Target, the DUF551 domain-containing protein from Escherichia coli: MPEFDGPTPVTPDGWISCSERMPNDAQWCVVNTEYGYYVQCWSEGQGWLGDDISIPKCDVINWMPLPEPPQG

Starting nanobody: QVQLVESGGGLVQAGGSLRLSCGASGTISSLLTAGWYRQASGKQRELVASIIIYFPPNYADSVKGRFTISRDNAKNTVYLQMNSLKPEDTAVYYCKASELSGGGLYAYWGQGTQVTVSS

Co-folded model of the target and the binder:
């Protein structure tokens, strides 16, 4: 039987450049980085904050609002 | 109330493979993110792999090409396939899942499963 890892992911569109605008304070976002996609909170004065995980430091290339979960 | 339960840990020889599973007890209608973290004795907890709904997974550099995160939405289960294991992969592995509620991101953690890789 063929082996597969599941369907190919389809990323949402609508990336916003940090040079164009930043999200609202305390807004949770998906960020695009050199190392992949992460969920981060924009904090005015502190920058991009993750939850309490250790992830590689990187410059955020662009961001988007969190996608809506699938509805039932 | 959601509880996450990890399974599949254990003792394995270097070069071997393990598959970790993370299941939810309780009702989860939809999870936004899921991930695997690990903490070796005396070290800070580090991200191993994560997946955001609709996005490709990401991996720590130390595990790229060896570990694969996957998700079975029908079973509300997250997996970590670990191949080509090395002694430095020895750690307690934790599952984390997050959901968006009331404008906040809320995370749930498992209690952890020990993975020990012997040379």
């Amino acid at each position: 039987m063929p082996e597969f890892d599941g369907p190919t992911p389809v990323t949402p569109d609508g990336w916003i450049s940090c040079s164009e605008r930043m999200p609202n304070d305390a807004q949770w976002c998906v960020v695009n980085t050199e190392y992949g996609y992460y969920v981060q909170c924009w904090s005015e004065g502190q920058g991009w904050l993750g939850d309490d995980i250790s992830i590689p430091k990187c410059d955020v290339i662009n961001w988007m609002p969190l996608p809506e979960p699938p509805q039932g | 109330q959601v509880q996450l339960v990890e399974s599949g840990g254990g003792l394995v020889q270097a070069g071997g493979s393990l598959r970790l599973s993370c299941g939810a007890s309780g009702t989860i209608s939809s999870l936004l993110t899921a991930g695997w973290y690990r903490q070796a004795s005396g070290k800070q907890r580090e991200l191993v792999a994560s997946i955001i709904i609709y996005f490709p997974p990401n991996y720590a550099d130390s595990v790229k090409g060896r570990f694969t995160i996957s998700r079975d939405n029908a079973k509300n289960t997250v997996y970590l396939q670990m191949n080509s294991l090395k002694p430095e992969d020895t750690a307690v592995y934790y599952c984390k899942a997050s959901e968006l509620s009331g404008g906040g991101l809320y995370a749930y953690w498992g209690q952890g499963t020990q993975v020990t890789v012997s040379s």

The site combines a strand surface, including target W28, V30, Y37, Y38 and V39, with loops that supply P12, W15, the acidic D51 and D52, and a proline-rich stretch from L66 to P70. The nanobody's CDR2 lies across the strands and prolines, CDR1 meets L66 to P69, and CDR3 reaches W28, D51 and L66.

All structures and effects described here come from a computational prediction, and real binding may differ. Residues are numbered sequentially along each chain, not by an antibody scheme. Replacements are always in the nanobody, and each mutant is built on and compared with the template, the best design so far.

## Mutant 1: I52L/F55Q

The CDR2 pair I52L/F55Q is predicted to bind worse. In the template, I52 rests on target V30, Y37, Y38 and V39, while F55 nestles among target T11, P12, W15, V30, Y37 and P67. The mutant cannot be placed reliably, so its contacts are unknown. Polar glutamine seems ill suited to such hydrophobic surroundings, though leucine's different branching may also matter.

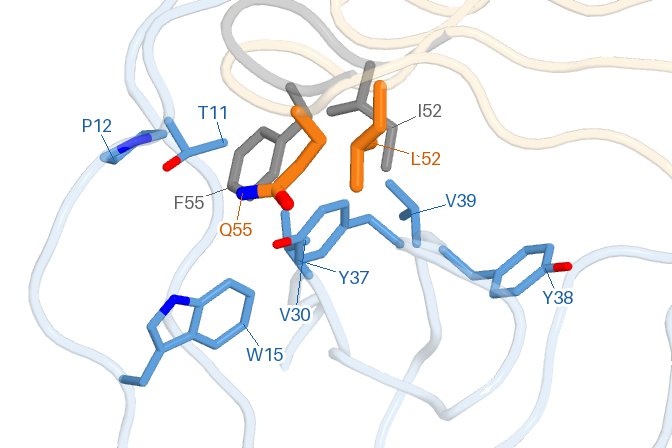
I52L/F55Q laid onto the template's pose near target W15, V30 and Y37, with old side chains gray, new ones orange and target residues blue. Each close-up shows one of several predicted models, with close polar atoms joined by dashes; the description keeps to bonds found in a majority of the models.

## Mutant 2: N58T

N58T, also in CDR2, is predicted to strengthen binding. Asparagine hydrogen-bonds to the backbone of target Y37. Threonine keeps that bond and also settles against target G36 and Y38. With both a hydroxyl and a methyl group, it probably suits a strand that offers polar backbone beside nonpolar surface. N58T joins the template.

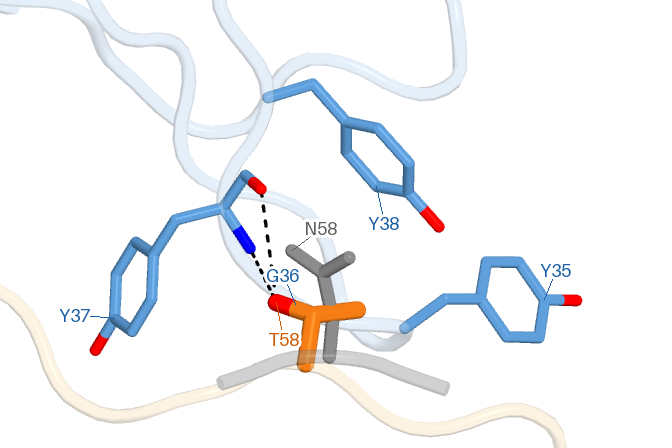
N58T beside target Y35, G36, Y37 and Y38.

## Mutant 3: F55D

F55D brings a large predicted loss. The template's phenylalanine fills the pocket around target W15, V30 and Y37, here reaching M64 too, whereas the aspartate mutant has no dependable pose. Removing the ring and putting a charge among hydrophobic side chains is the likely cost. As a lone replacement, it ties the loss directly to position 55.

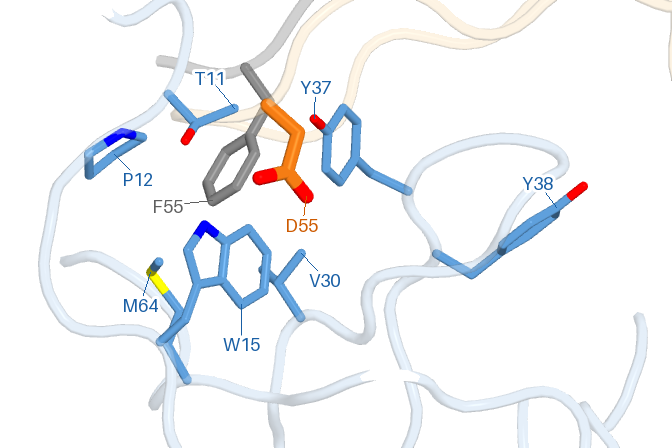
F55D laid onto the template's pose, among target P12, W15, V30, Y37 and M64.

## Mutant 4: F55L/T58E/L105Y

F55L/T58E/L105Y comes out far behind in the prediction. It alters the pocket-filling ring, the threonine on target G36 to Y38, and the CDR3 leucine against target W28. The resulting pose is too uncertain to read. A smaller pocket residue, a new charge beside the strand and a bulkier neighbor for W28 could each contribute.

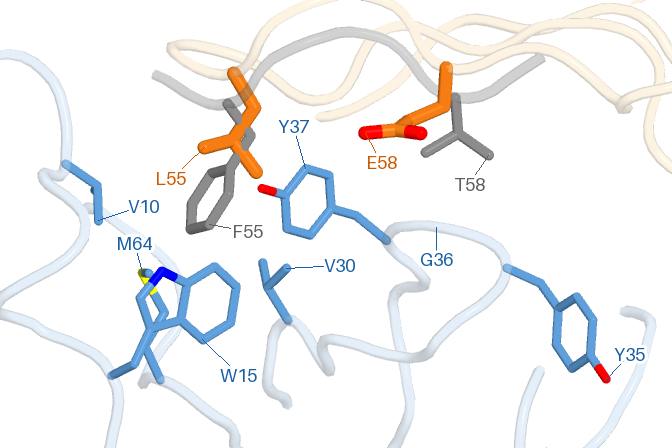
F55L and T58E with target W15, V30, G36, Y37 and M64.

## Mutant 5: S29L/L100Y

With S29L/L100Y, predicted binding is essentially unchanged. Position 29 in CDR1 has no stable partner as serine or leucine. In CDR3, L100 only grazes target L66, while tyrosine lies against both L66 and W28. Meanwhile, the nanobody's F55 loses touch with target T11. A new contact need not improve the whole complex, and neither replacement is kept at this stage.

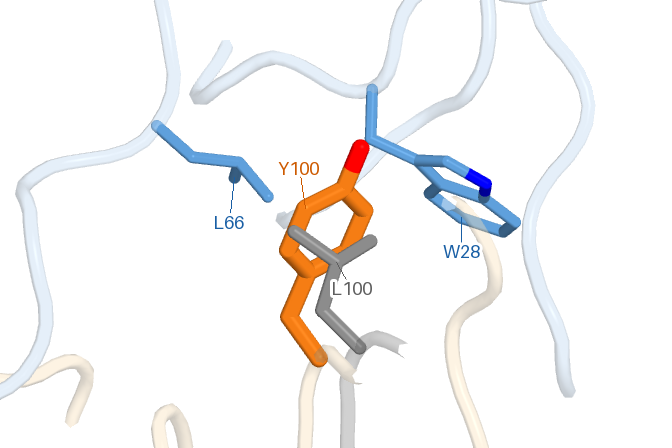
L100Y next to target W28 and L66.

## Mutant 6: F55L/L105M

F55L/L105M is predicted to weaken binding. Leucine at 55 still meets target W15, V30 and Y37 but gives up T11, P12, M64 and P67, and the nanobody's Y54 also leaves target P12. Methionine at 105 keeps target W28 and adds L66. The lost contacts suggest that hydrophobicity alone is insufficient at 55, where a broad ring spans more of the pocket.

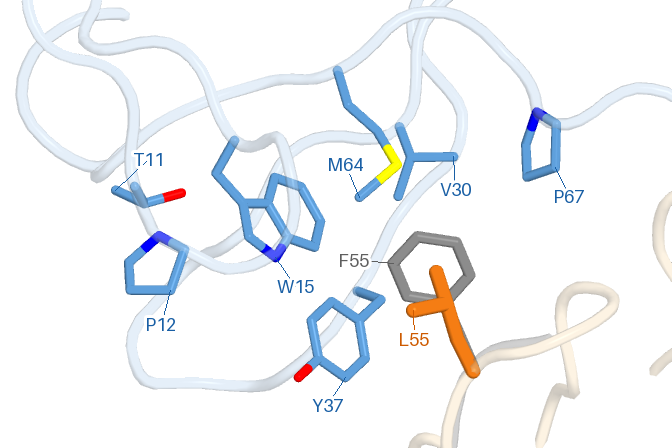
F55L among target T11, P12, W15, V30, Y37, M64 and P67.

## Mutant 7: L32I/L100Y/A107S

L32I/L100Y/A107S comes out ahead in the prediction. In CDR1, isoleucine at 32 keeps target L66 and trades P69 for P67. Y100 again spans target W28 and L66. At 107 in CDR3, alanine only brushes target D51, whereas serine donates a hydrogen bond to it.

L100Y gave no gain alongside S29L, so the other replacements or the combination may be responsible, but none is tested alone. All three enter the template.

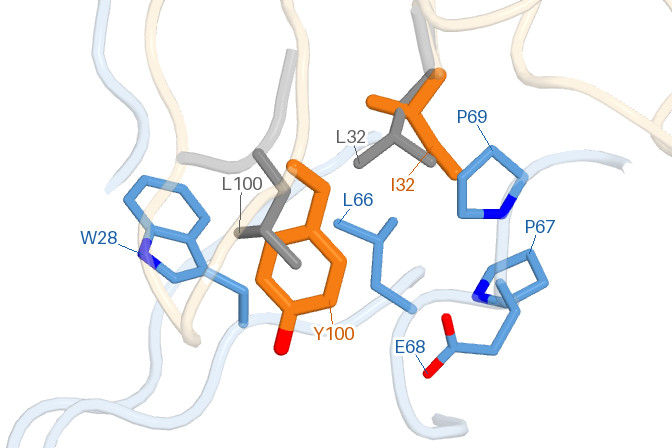
L32I and L100Y against target W28 and L66 to P69.

## Mutant 8: S29V

S29V leaves predicted binding about the same. Serine skims target P69 and P70, and valine makes no lasting contact. As with leucine earlier, a hydrophobic side chain probably offers little where it has nothing to cover. The template retains serine.

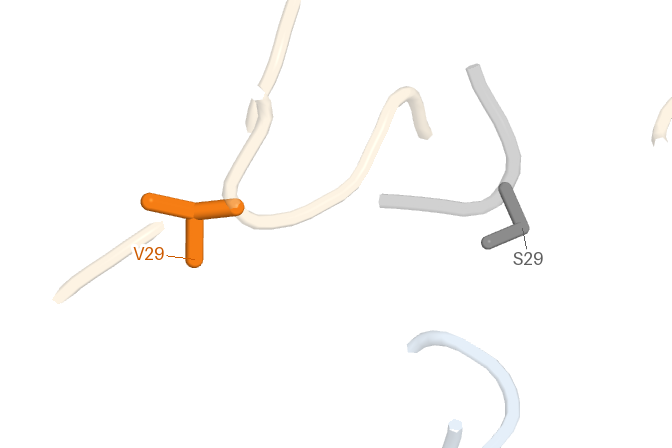
S29V, with the template laid onto the new pose and no target residue close enough to draw.

## Mutant 9: I52V/I53L/L105H

Predicted binding is reduced by I52V/I53L/L105H. The shorter valine at 52 loses target Y38, leucine at 53 moves from target P70 to P67, and histidine at 105 preserves contact with target W28 and V39.

The pose shifts as well. The nanobody's T33 and Y100 gain target V39 and P67 respectively, but its Y54 loses target P12 and P67, and its F55 loses target T11. A less snug CDR2 is a plausible explanation, though the replacements cannot be separated.

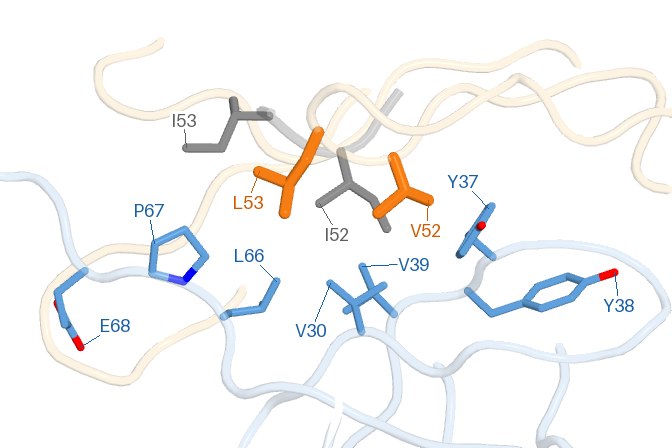
I52V and I53L near target V30, Y37, Y38, V39 and P67.

## Mutant 10: I53V/S101L

I53V/S101L is a predicted gain. Valine at 53 holds target P70 as isoleucine did, and position 101 in CDR3 has no consistent contact before or after. The differences appear in CDR1, where I32 picks up target P69 and T33 picks up target V39. The smaller valine may let the loops settle closer, but the local contacts do not explain the gain or show which replacement supplies it. Both are carried forward.

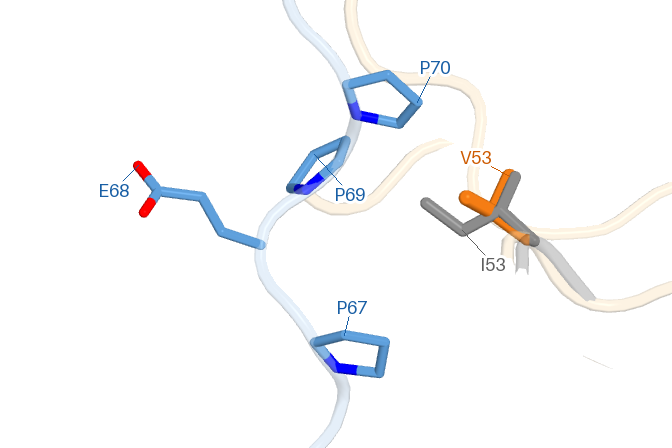
I53V beside target P67, E68, P69 and P70.

## Mutant 11: Y54F/T58S

The conservative CDR2 pair Y54F/T58S is predicted to bind worse. Phenylalanine at 54 keeps tyrosine's contacts with target P12, P67 and P70. Serine at 58 keeps the hydrogen bond to the backbone of target Y37 but loses G36 and Y38, the contacts that N58T introduced. This points to threonine's methyl group, although the missing tyrosine hydroxyl could also count.

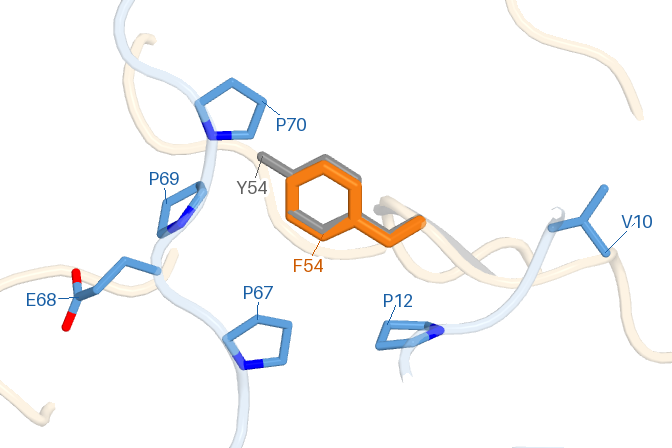
Y54F among target V10, P12 and P67 to P70.

## Mutant 12: V53I/Y54W/Y100D

V53I/Y54W/Y100D is predicted to weaken binding sharply. Isoleucine at 53 exchanges target P70 for P67 and P69. Tryptophan at 54 retains the target prolines and adds a hydrogen bond to the backbone of target E68. Aspartate at 100 keeps target L66 but loses W28.

Elsewhere, the nanobody's I32, F55 and L105 lose target L66, P67 and V39 respectively. Extra bulk in CDR2 and a charge on a hydrophobic patch may together outweigh the new bond.

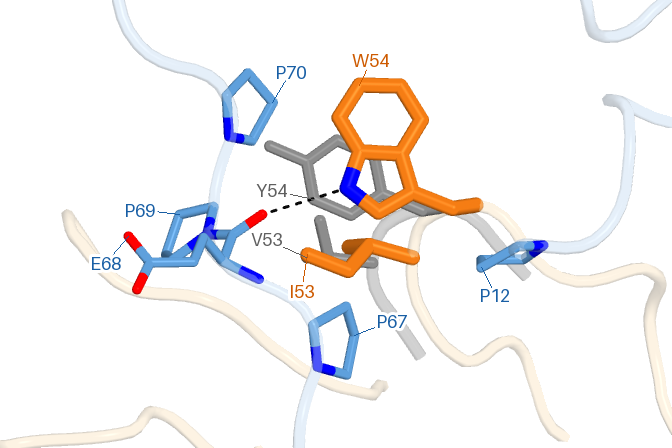
V53I and Y54W near target P12 and P67 to P70.

## Mutant 13: S30V/V53L/L105M

For S30V/V53L/L105M, predicted binding falls steeply. Valine at 30 in CDR1 touches target P69 as serine did. Leucine at 53 again abandons target P70 for P67, and methionine at 105 keeps target W28 without V39. The nanobody's I32 also loses target P67 and P69, and its F55 loses target T11. Both mutants with L53 fall behind, hinting that it fits the prolines poorly, but both also alter position 105.

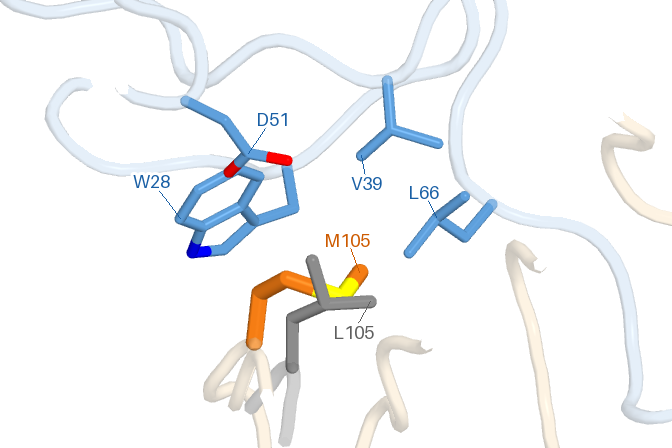
L105M with target W28, V39, D51 and L66.

## Mutant 14: S30N/F55H

S30N/F55H is predicted to bind much worse. Asparagine at 30 maintains the contact with target P69. Histidine at 55 reaches target W15, V30, Y37 and M64 but not T11, P12 or P67, while the nanobody's I32 and V53 lose target P69 and P70 respectively. A smaller, more polar ring appears to be a poor substitute for phenylalanine, though S30N may share the cost.

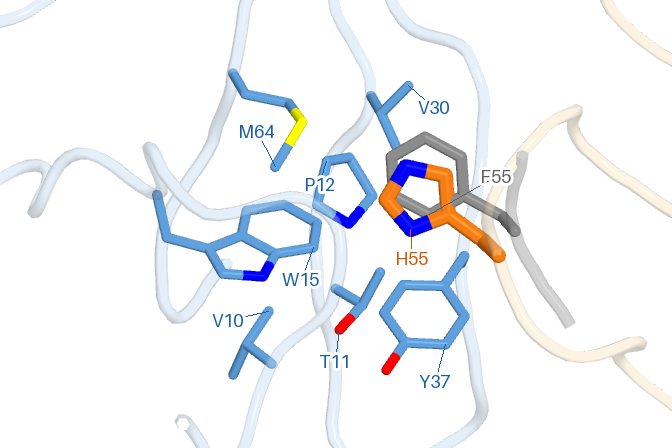
F55H among target T11, P12, W15, V30, Y37 and M64.

## Mutant 15: G104L

G104L in CDR3 makes little difference to predicted binding. Glycine sits at the fringe of target W28, and leucine finds no regular partner, while the nanobody's I32 loses target P67. The added side chain apparently misses the hydrophobic patch, and the template keeps glycine.

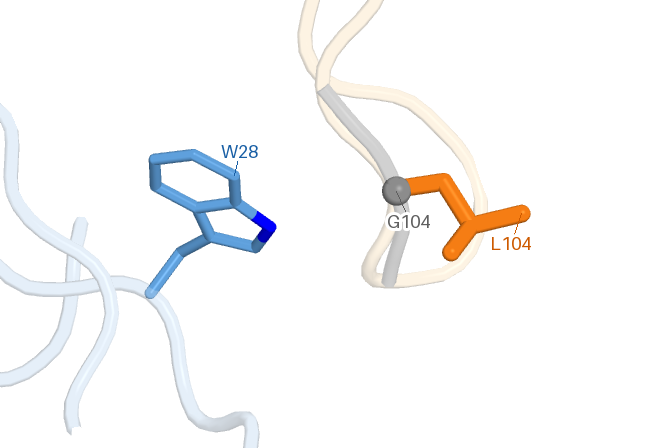
G104L near target W28.

## Mutant 16: F55I/Y100T/S107D

F55I/Y100T/S107D produces a large predicted loss. Isoleucine at 55 keeps only target W15, V30 and Y37. Threonine at 100 loses target W28 and just grazes L66 and P69. Aspartate at 107 swaps the hydrogen bond to target D51 for a nearby like charge, which should repel it.

The pose moves, bringing the nanobody's V53 onto target P67 and its Y54 onto target V30 and M64. Its I32, T33 and I52 lose target P69, V39 and Y38 respectively. Each replacement has a plausible cost, and their shares are unknown.

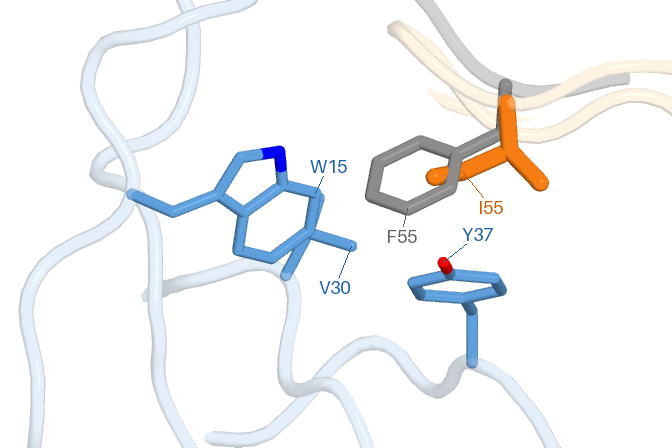
F55I beside target W15, V30 and Y37, with the template laid onto the new pose.

## The resulting design

The best design overall is mutant 10: QVQLVESGGGLVQAGGSLRLSCGASGTISSLITAGWYRQASGKQRELVASIIVYFPPTYADSVKGRFTISRDNAKNTVYLQMNSLKPEDTAVYYCKASEYLGGGLYSYWGQGTQVTVSS

It carries L32I/I53V/N58T/L100Y/S101L/A107S and is predicted to bind far better than the starting nanobody, with moderate confidence in the modelled interface.

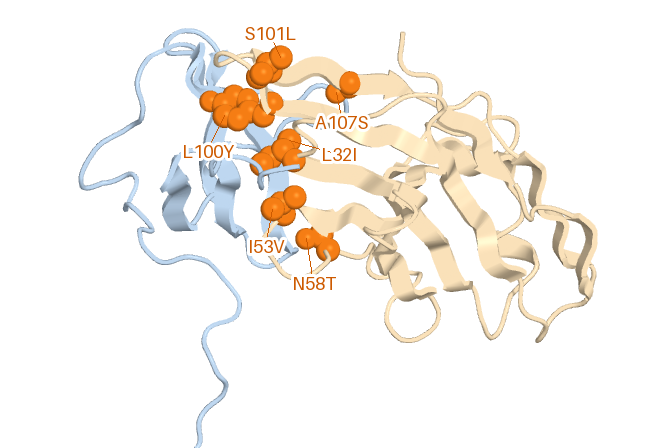
The whole final complex, with the target pale blue, the nanobody pale orange and side chains that differ from the start as orange spheres.

## What this target wants

The predictions favor a closely fitted, largely hydrophobic CDR2. Phenylalanine at 55 fills the pocket around target W15, V30 and Y37, and every mutant replacing it falls behind. Beside it, they favor isoleucine at 52 on the strands, compact valine at 53 and tyrosine at 54 against the prolines. Threonine at 58, the only gain traced to one replacement, combines a bond to the target backbone with nonpolar contact.

Around this core, the favored design places isoleucine at 32 on target L66, P67 and P69, tyrosine at 100 across target W28 and L66, and leucine at 105 on target W28 and V39. Target D51 is met by the nanobody's positively charged K96 and the hydroxyl of its S107. Support for these choices comes from combined replacements or contacts alone.

The predictions argue against smaller or polar residues at 55 and, less directly, against leucine at 53 or acidic side chains at 58, 100 and 107. Hydrophobic bulk at 29 or 104, where it finds no partner, brings no predicted benefit.